# Shaping a minibinder against a fibrinogen C-terminal domain-containing protein

The target is a fibrinogen C-terminal domain-containing protein from Paralvinella palmiformis.

Target sequence: MSLPGGYSQVFCEVKTNGSKWMVLMRRMDGSVEFDKDWNDYKFGFGSLTGEFWSGNELIHKLTTDGRKYTLRVELESYDDEFIFAVYNNFWIGPESDNYRLHVSGFSADSTAGDSLAYHNNMMFTTRSHDNDMSKINCAVNYDAPWWFSNCHWVFLTGKYGNNLLEACGITWKNHWGYNKFARSAAMMIHPNT

Starting binder: MSEKLKKEIEELRNADPDVEVEVTEAEEDDEDWGPVTEVTIIQRRKEKPEEVIKKQIIKLLIN

Modelled complex:
Amino acid sequence: MSLPGGYSQVFCEVKTNGSKWMVLMRRMDGSVEFDKDWNDYKFGFGSLTGEFWSGNELIHKLTTDGRKYTLRVELESYDDEFIFAVYNNFWIGPESDNYRLHVSGFSADSTAGDSLAYHNNMMFTTRSHDNDMSKINCAVNYDAPWWFSNCHWVFLTGKYGNNLLEACGITWKNHWGYNKFARSAAMMIHPNT
Amino acid sequence: MSEKLKKEIEELRNADPDVEVEVTEAEEDDEDWGPVTEVTIIQRRKEKPEEVIKKQIIKLLIN
Repeated sequence: MSLPGGYSQVFCEVKTNGSKWMVLMRRMDGSVEFDKDWNDYKFGFGSLTGEFWSGNELIHKLTTDGRKYTLRVELESYDDEFIFAVYNNFWIGPESDNYRLHVSGFSADSTAGDSLAYHNNMMFTTRSHDNDMSKINCAVNYDAPWWFSNCHWVFLTGKYGNNLLEACGITWKNHWGYNKFARSAAMMIHPNT
Repeated sequence: MSEKLKKEIEELRNADPDVEVEVTEAEEDDEDWGPVTEVTIIQRRKEKPEEVIKKQIIKLLIN
């Protein structure tokens, strides 16, 4: 399988237990604008040494290479609460299916509630590509793309900050509701053995 | 190493005059990800080079 441009830029984080996780996106300081459109999310943006989105085309190619992948989402609140969610099956569809999210196998070891199941089987929505289950374009309403339904329980691409309108920030509903936001977030994958 | 990552490293080198940025690059076969270019970025305080401030390991997939 050939990746765009002959190289793919990915970030691999080695966890203290020796597990190697490829980070698909990271939020940590608000330095990168996440209110971008389809092509930016397709090809990726940001800084590998800071905040970034790796690219939906790359994520699709990685997660459909014939192996099964585990998704881990890590978040930290402004009052230093660390939570995580693990899904033992994760992949996204091709661009012809609007990078549709497939996530299942929520792990009981997770400390975050299973909010991402709400987004299972949703297509990716941007300002220019309204594929959500809402009458409105959720990406226009909440100022960033995501796998919106009507609209979201998880929003890792949301606005960065703590003093934000309800549901507009980096959100994990089944733990923090819509009024408590993360100061850091990451999505990462590892192939199942 | 990609031109994007080279630019990011240059920005790190220019960010703090009291910090030295050491970069090493190697090709390897990662057991999970196949052939990669592994870039290690180490930041040290020039006054205390024995103390590592930050270490990042970035793996770039090779097609």

Nothing here is measured in a lab: every structure and every effect on binding is a model's prediction.

## The first helix and the final strand

What happens to the starting binder with E8W+Q56Y? It is predicted to bind worse. Glu8, in its first helix, hydrogen-bonds to the target's Ser47 and Thr49, while Gln56, in its final strand, bonds to Thr49's backbone. Two bulky rings may fit this polar loop poorly, but the model cannot place the variant reliably.

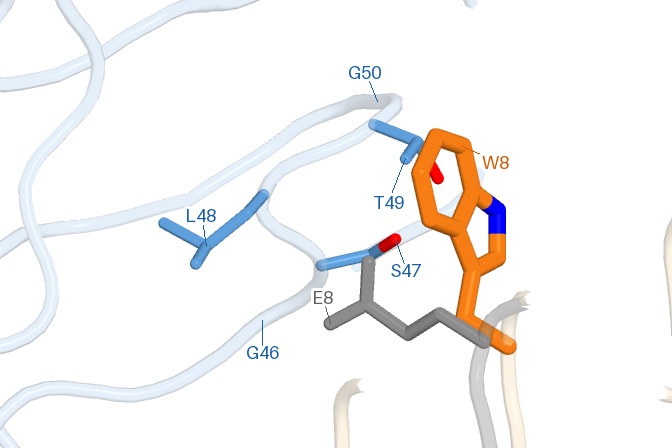
E8W, overlaid on the earlier design's pose near target Ser47, Leu48 and Thr49, with the old side chain gray, the new one orange and the target's residues blue. Only one of the repeated predictions is pictured each time, with dashes for its possible hydrogen bonds; only those that persist from model to model count as bonds in the text.

Does I62V, near the end of that strand, matter? Predicted affinity is about the same. Ile62 only grazes the target's Gly6 and Tyr7, whereas the smaller valine rests against Tyr7. The extra carbon seems dispensable, and the starting binder remains the best design so far.

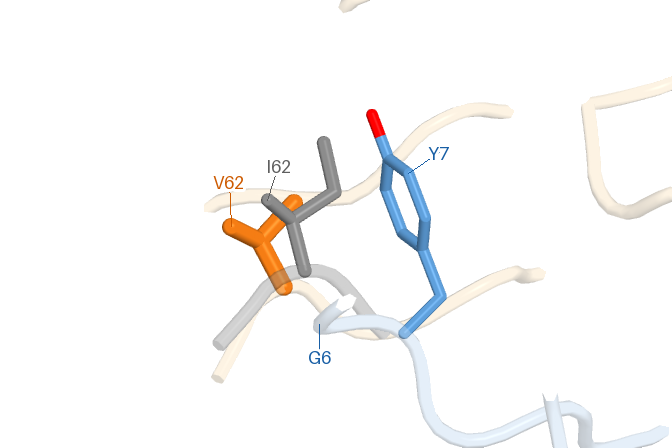
I62V beside target Gly6 and Tyr7.

How about D30Y+N63W, in a loop and at the binder's tip? This variant is less likely to bind, by the model. Asp30 forms a salt bridge with the target's Lys20, which tyrosine cannot do, and Asn63 hydrogen-bonds to the target's Gly6. The variant's position is too uncertain to show which swap hurts.

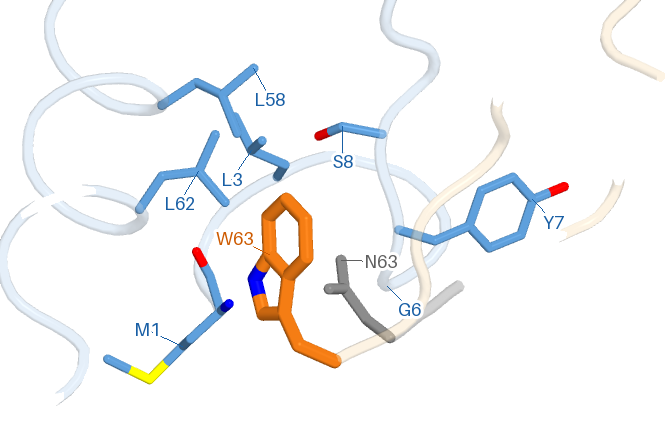
N63W among target Gly6, Tyr7, Ser8 and Leu62.

## Where strand meets strand

What does K59M+L61I do to the final strand? Predicted affinity increases, making this the best design so far. Lys59 sits close to the target's Lys20, positive against positive. Neutral methionine lies against Lys20 and Cys12 and makes a backbone hydrogen bond with the target's Val10, while binder Glu28 gains a salt bridge to Lys20.

Ile61 keeps only Val10 of the target residues that Leu61 touched. Relief of charge repulsion is a plausible explanation, though the two swaps are not tested apart.

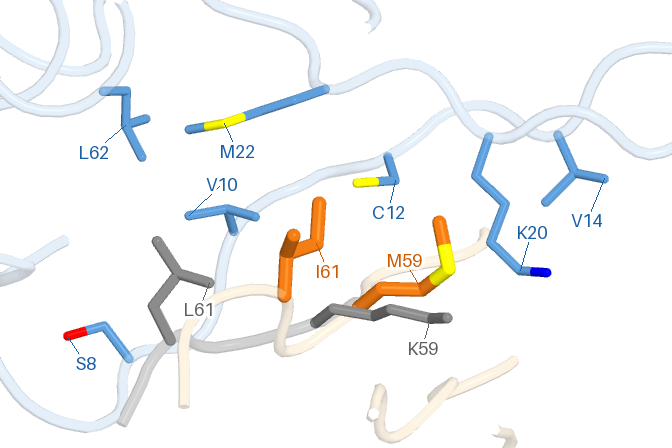
K59M+L61I with target Val10, Cys12, Lys20 and Met22.

And L60I, between those two positions? The binder is predicted to bind better, and the swap is kept. Leu60 touches the target's Gln9, and isoleucine reaches Tyr7 as well. Isoleucine also branches close to the backbone, a shape that suits strands, so both packing and strand preference may contribute.

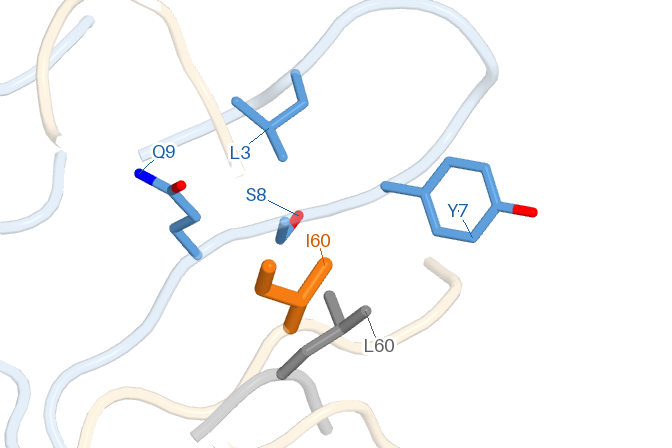
L60I next to target Tyr7 and Gln9.

How does the strand take Q56R+M59R? Predicted affinity decreases sharply. In the best design so far, Gln56 lies against the target's Phe11 and Thr49, and Met59 against Val10, Cys12 and Lys20. Arg59 would restore a positive charge near Lys20, but that explanation is tentative because no dependable complex emerges.

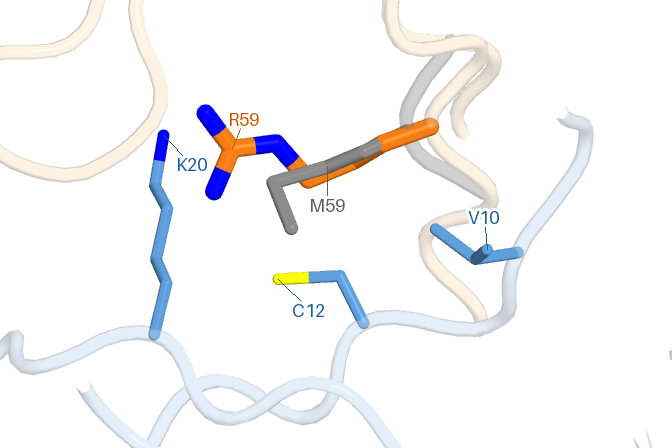
M59R near target Val10, Cys12 and Lys20.

What about E8A+I61E? The model finds this variant far less likely to bind. Alanine cannot make Glu8's side-chain hydrogen bonds to the target's Ser47 and Thr49. Glu61 retains the backbone bond to the target's Ser8 but loses isoleucine's packing there, and it brings a charge near the nonpolar Val10 and Met22. Either swap could be costly.

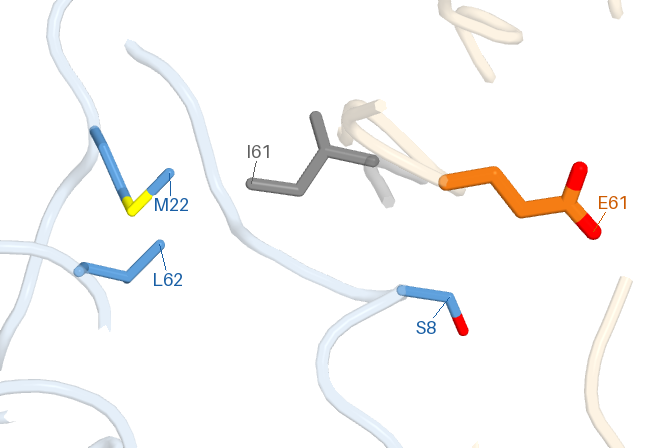
I61E with target Ser8, Met22 and Leu62.

Does E28V+I62V shift the balance? It is predicted to bind better and becomes the best design so far. Position 28, in the binder's first strand, hardly reaches the target's Lys20 at this stage, as either glutamate or valine. Both residues at 62 touch the target's Tyr7, so the contacts do not explain the gain. I62V was neutral earlier, which hints at E28V, but that was in a different background.

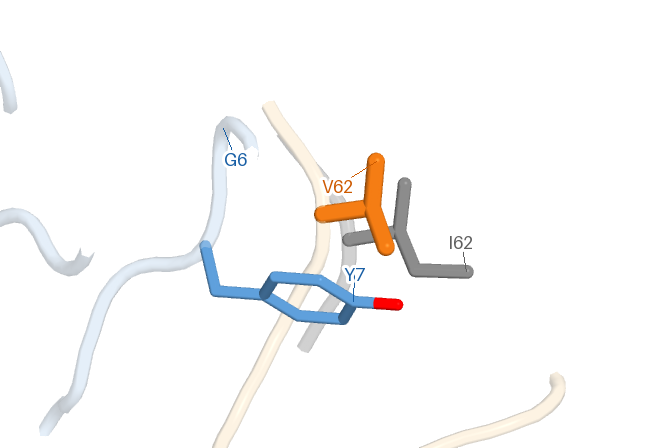
I62V alongside target Gly6 and Tyr7.

## Around Thr49 and the binder's acidic loop

What comes of two phenylalanines, K4F+Q56F? Predicted affinity decreases. Lys4, in the first helix, hydrogen-bonds to the backbone of the target's Gly46, while Phe4 touches the target's Met1 instead. Phe56 still meets Phe11 and Thr49 on the target but lacks glutamine's bond to the Thr49 backbone. The rings apparently do not repay the lost hydrogen bonds.

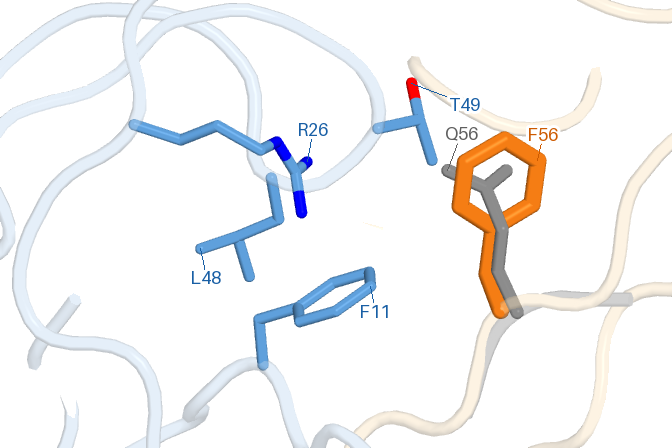
Q56F with target Phe11, Leu48 and Thr49.

Where does D32E+I61E lead? This variant is predicted to bind much worse. In the binder's loop, Glu32 preserves Asp32's hydrogen bonds to the target's Arg67 and His190 but no longer touches Pro191. Glu61 gives up isoleucine's packing on the target's Ser8, Val10 and Met22, touching Met1 instead. Both variants carrying I61E fall steeply, suggesting that this site prefers a nonpolar side chain, though neither isolates the swap.

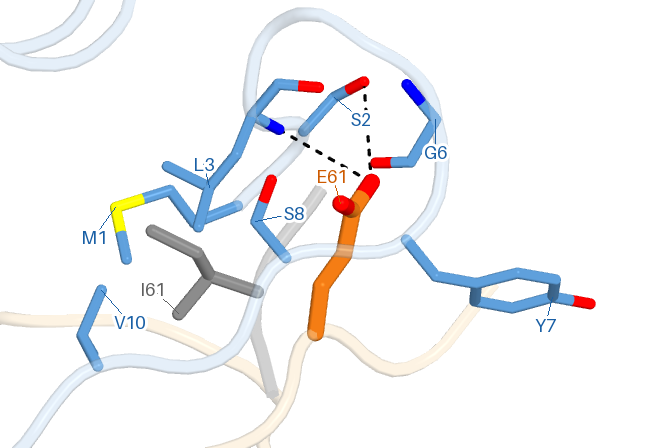
I61E near target Met1, Ser8 and Val10.

What if the pairing is D32E+I58Y? Predicted affinity decreases by a wide margin. Glu32 holds the target's His190 but loses Arg67 and Pro191. Ile58 nestles against the target's Gln9, Phe11 and Leu48. Tyrosine trades Gln9 for Val10 and bonds to Leu48's backbone, while binder Leu5 and Leu12 lose their packing on the target. The larger ring may be nudging the helix away, although D32E could also be responsible.

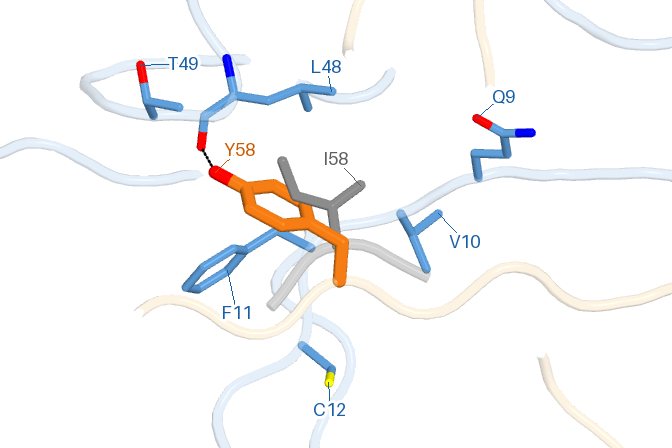
I58Y among target Gln9, Val10, Phe11 and Leu48.

## Side chains along the paired strand

How does I57W fare alone? It is less likely to bind, by the model. Tryptophan keeps Ile57's backbone bond and packing with the target's Cys12 and adds Val14, but neighboring binder Ile58 loses touch with the target's Gln9. The big ring may disturb the strand's fit by more than its new contact is worth.

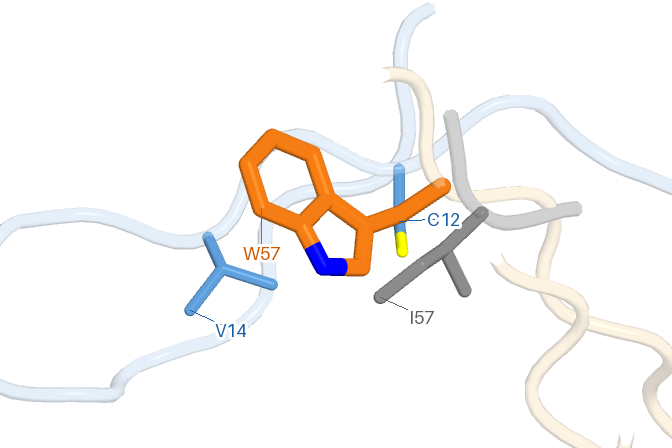
I57W beside target Cys12 and Val14.

What is the effect of D32E+V62G? The binder is predicted to bind worse. Glu32 again loses the target's Pro191, and glycine, with no side chain, gives up valine's packing on the target's Tyr7. Glycine may also loosen the strand. Every variant with D32E has lost ground, but always with a second swap present.

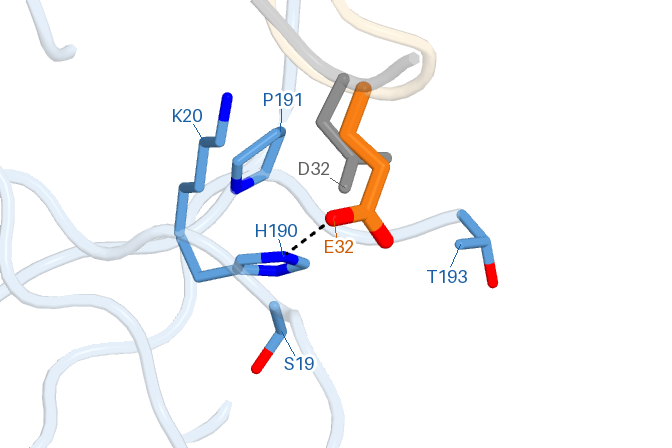
D32E near target Lys20, His190 and Pro191.

Do the uncharged swaps M59T+I61L change much? Yes, predicted affinity decreases steeply. The shorter Thr59 touches the target's Cys12 but no longer reaches Lys20. Leu61 keeps the target's Val10 while losing isoleucine's packing on Ser8 and Met22, and binder Ile57 loses its backbone bond to Cys12. Being uncharged is apparently not enough here, and length and shape probably count too.

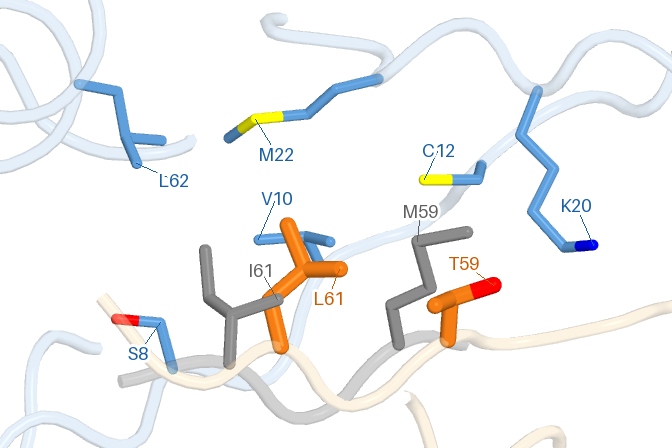
M59T+I61L with target Ser8, Val10, Cys12, Lys20 and Met22.

What about two histidines, Q56H+I60H? The model rates this variant less likely to bind. His56 stays against the target's Phe11 and Thr49 but lacks glutamine's bond to the Thr49 backbone. His60 leaves the target's Tyr7 and only brushes Ser8 and Gln9. Both losses could contribute.

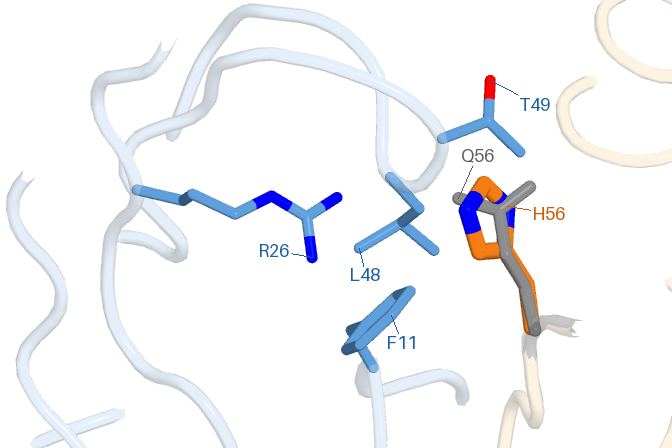
Q56H with target Phe11, Leu48 and Thr49.

## The helix face and the middle strand

What do the aromatic swaps L12F+V36Y bring? Predicted affinity increases, and both are carried forward. On the first helix, Phe12 rests on the target's Thr49 as leucine did, with a broader surface to offer. In the middle strand, Val36 makes no lasting contact, but tyrosine reaches the target's Lys20 and hydrogen-bonds to it. Binder Met59 also picks up the target's Met22. These rings may work because they add reach without replacing a polar side chain, though their separate effects are unknown.

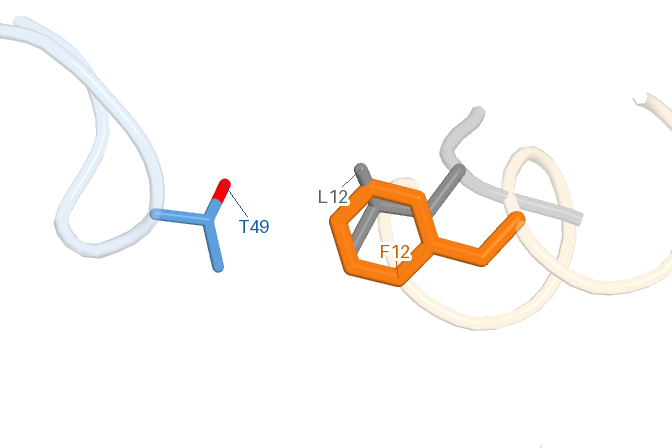
L12F against target Thr49.

Does L5S, in the same helix, make a difference? It is predicted to bind far worse. Leu5 scarcely touches the target, and serine actually gains a hydrogen bond to its Gln9. Yet binder Ser2 loses its bonds to Gln9, and binder Glu8 loses its bond to the target's Ser47. Leucine favors helices more than serine does, so it may help hold these neighbors in position.

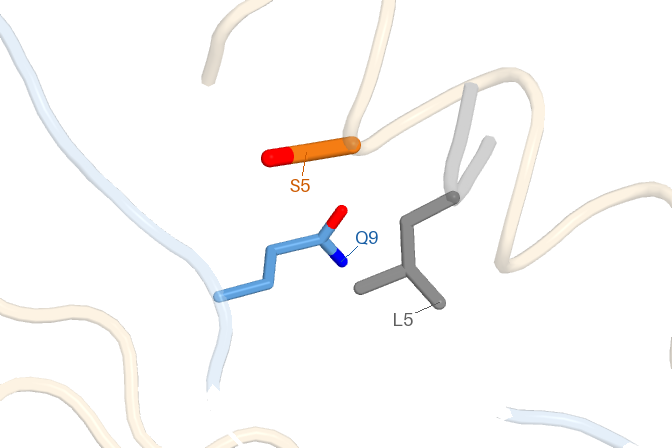
L5S near target Gln9, with the old binder overlaid on the new pose.

## What the target asks of a binder

The best design overall carries L12F+E28V+V36Y+K59M+L60I+L61I+I62V. It is predicted to bind far better than the starting binder, and the model is confident about its interface.

Final binder: MSEKLKKEIEEFRNADPDVEVEVTEAEVDDEDWGPYTEVTIIQRRKEKPEEVIKKQIIMIIVN

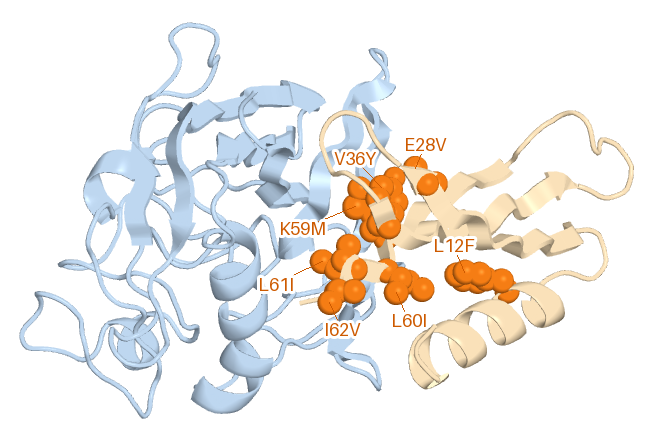
The whole final complex, with the target pale blue, the binder pale orange and the side chains that differ from the start as orange spheres.

The predictions favor a binder strand that pairs with the target's, with backbone bonds from binder positions 57, 59, 61 and 63 to target Cys12, Val10, Ser8 and Gly6. Along it they favor medium-sized nonpolar side chains: isoleucine at 57, 58, 60 and 61, valine at 62, and a long, neutral methionine at 59.

Around that strand, the favored binder keeps Ser2, Lys4, Glu8 and Gln56 as polar partners for the target's Gln9 and its Gly46 to Thr49 loop, with Leu5 and Phe12 on the helix. Binder Tyr36 and Glu38 offer the target's Lys20 a hydrogen bond and a negative charge. Binder Asp32 bonds to the target's Arg67 and His190, and Trp33, never swapped, lies against the target's Met22, Tyr69, Ile189 and Pro191.

The clearest predicted warnings are against serine at binder position 5 and tryptophan at 57, each tested alone. Paired swaps also argue, less directly, against positive charge at 59, negative charge at 61, a longer acid at 32, tyrosine at 58, and rings in place of the hydrogen-bonding side chains at 4, 8 and 56.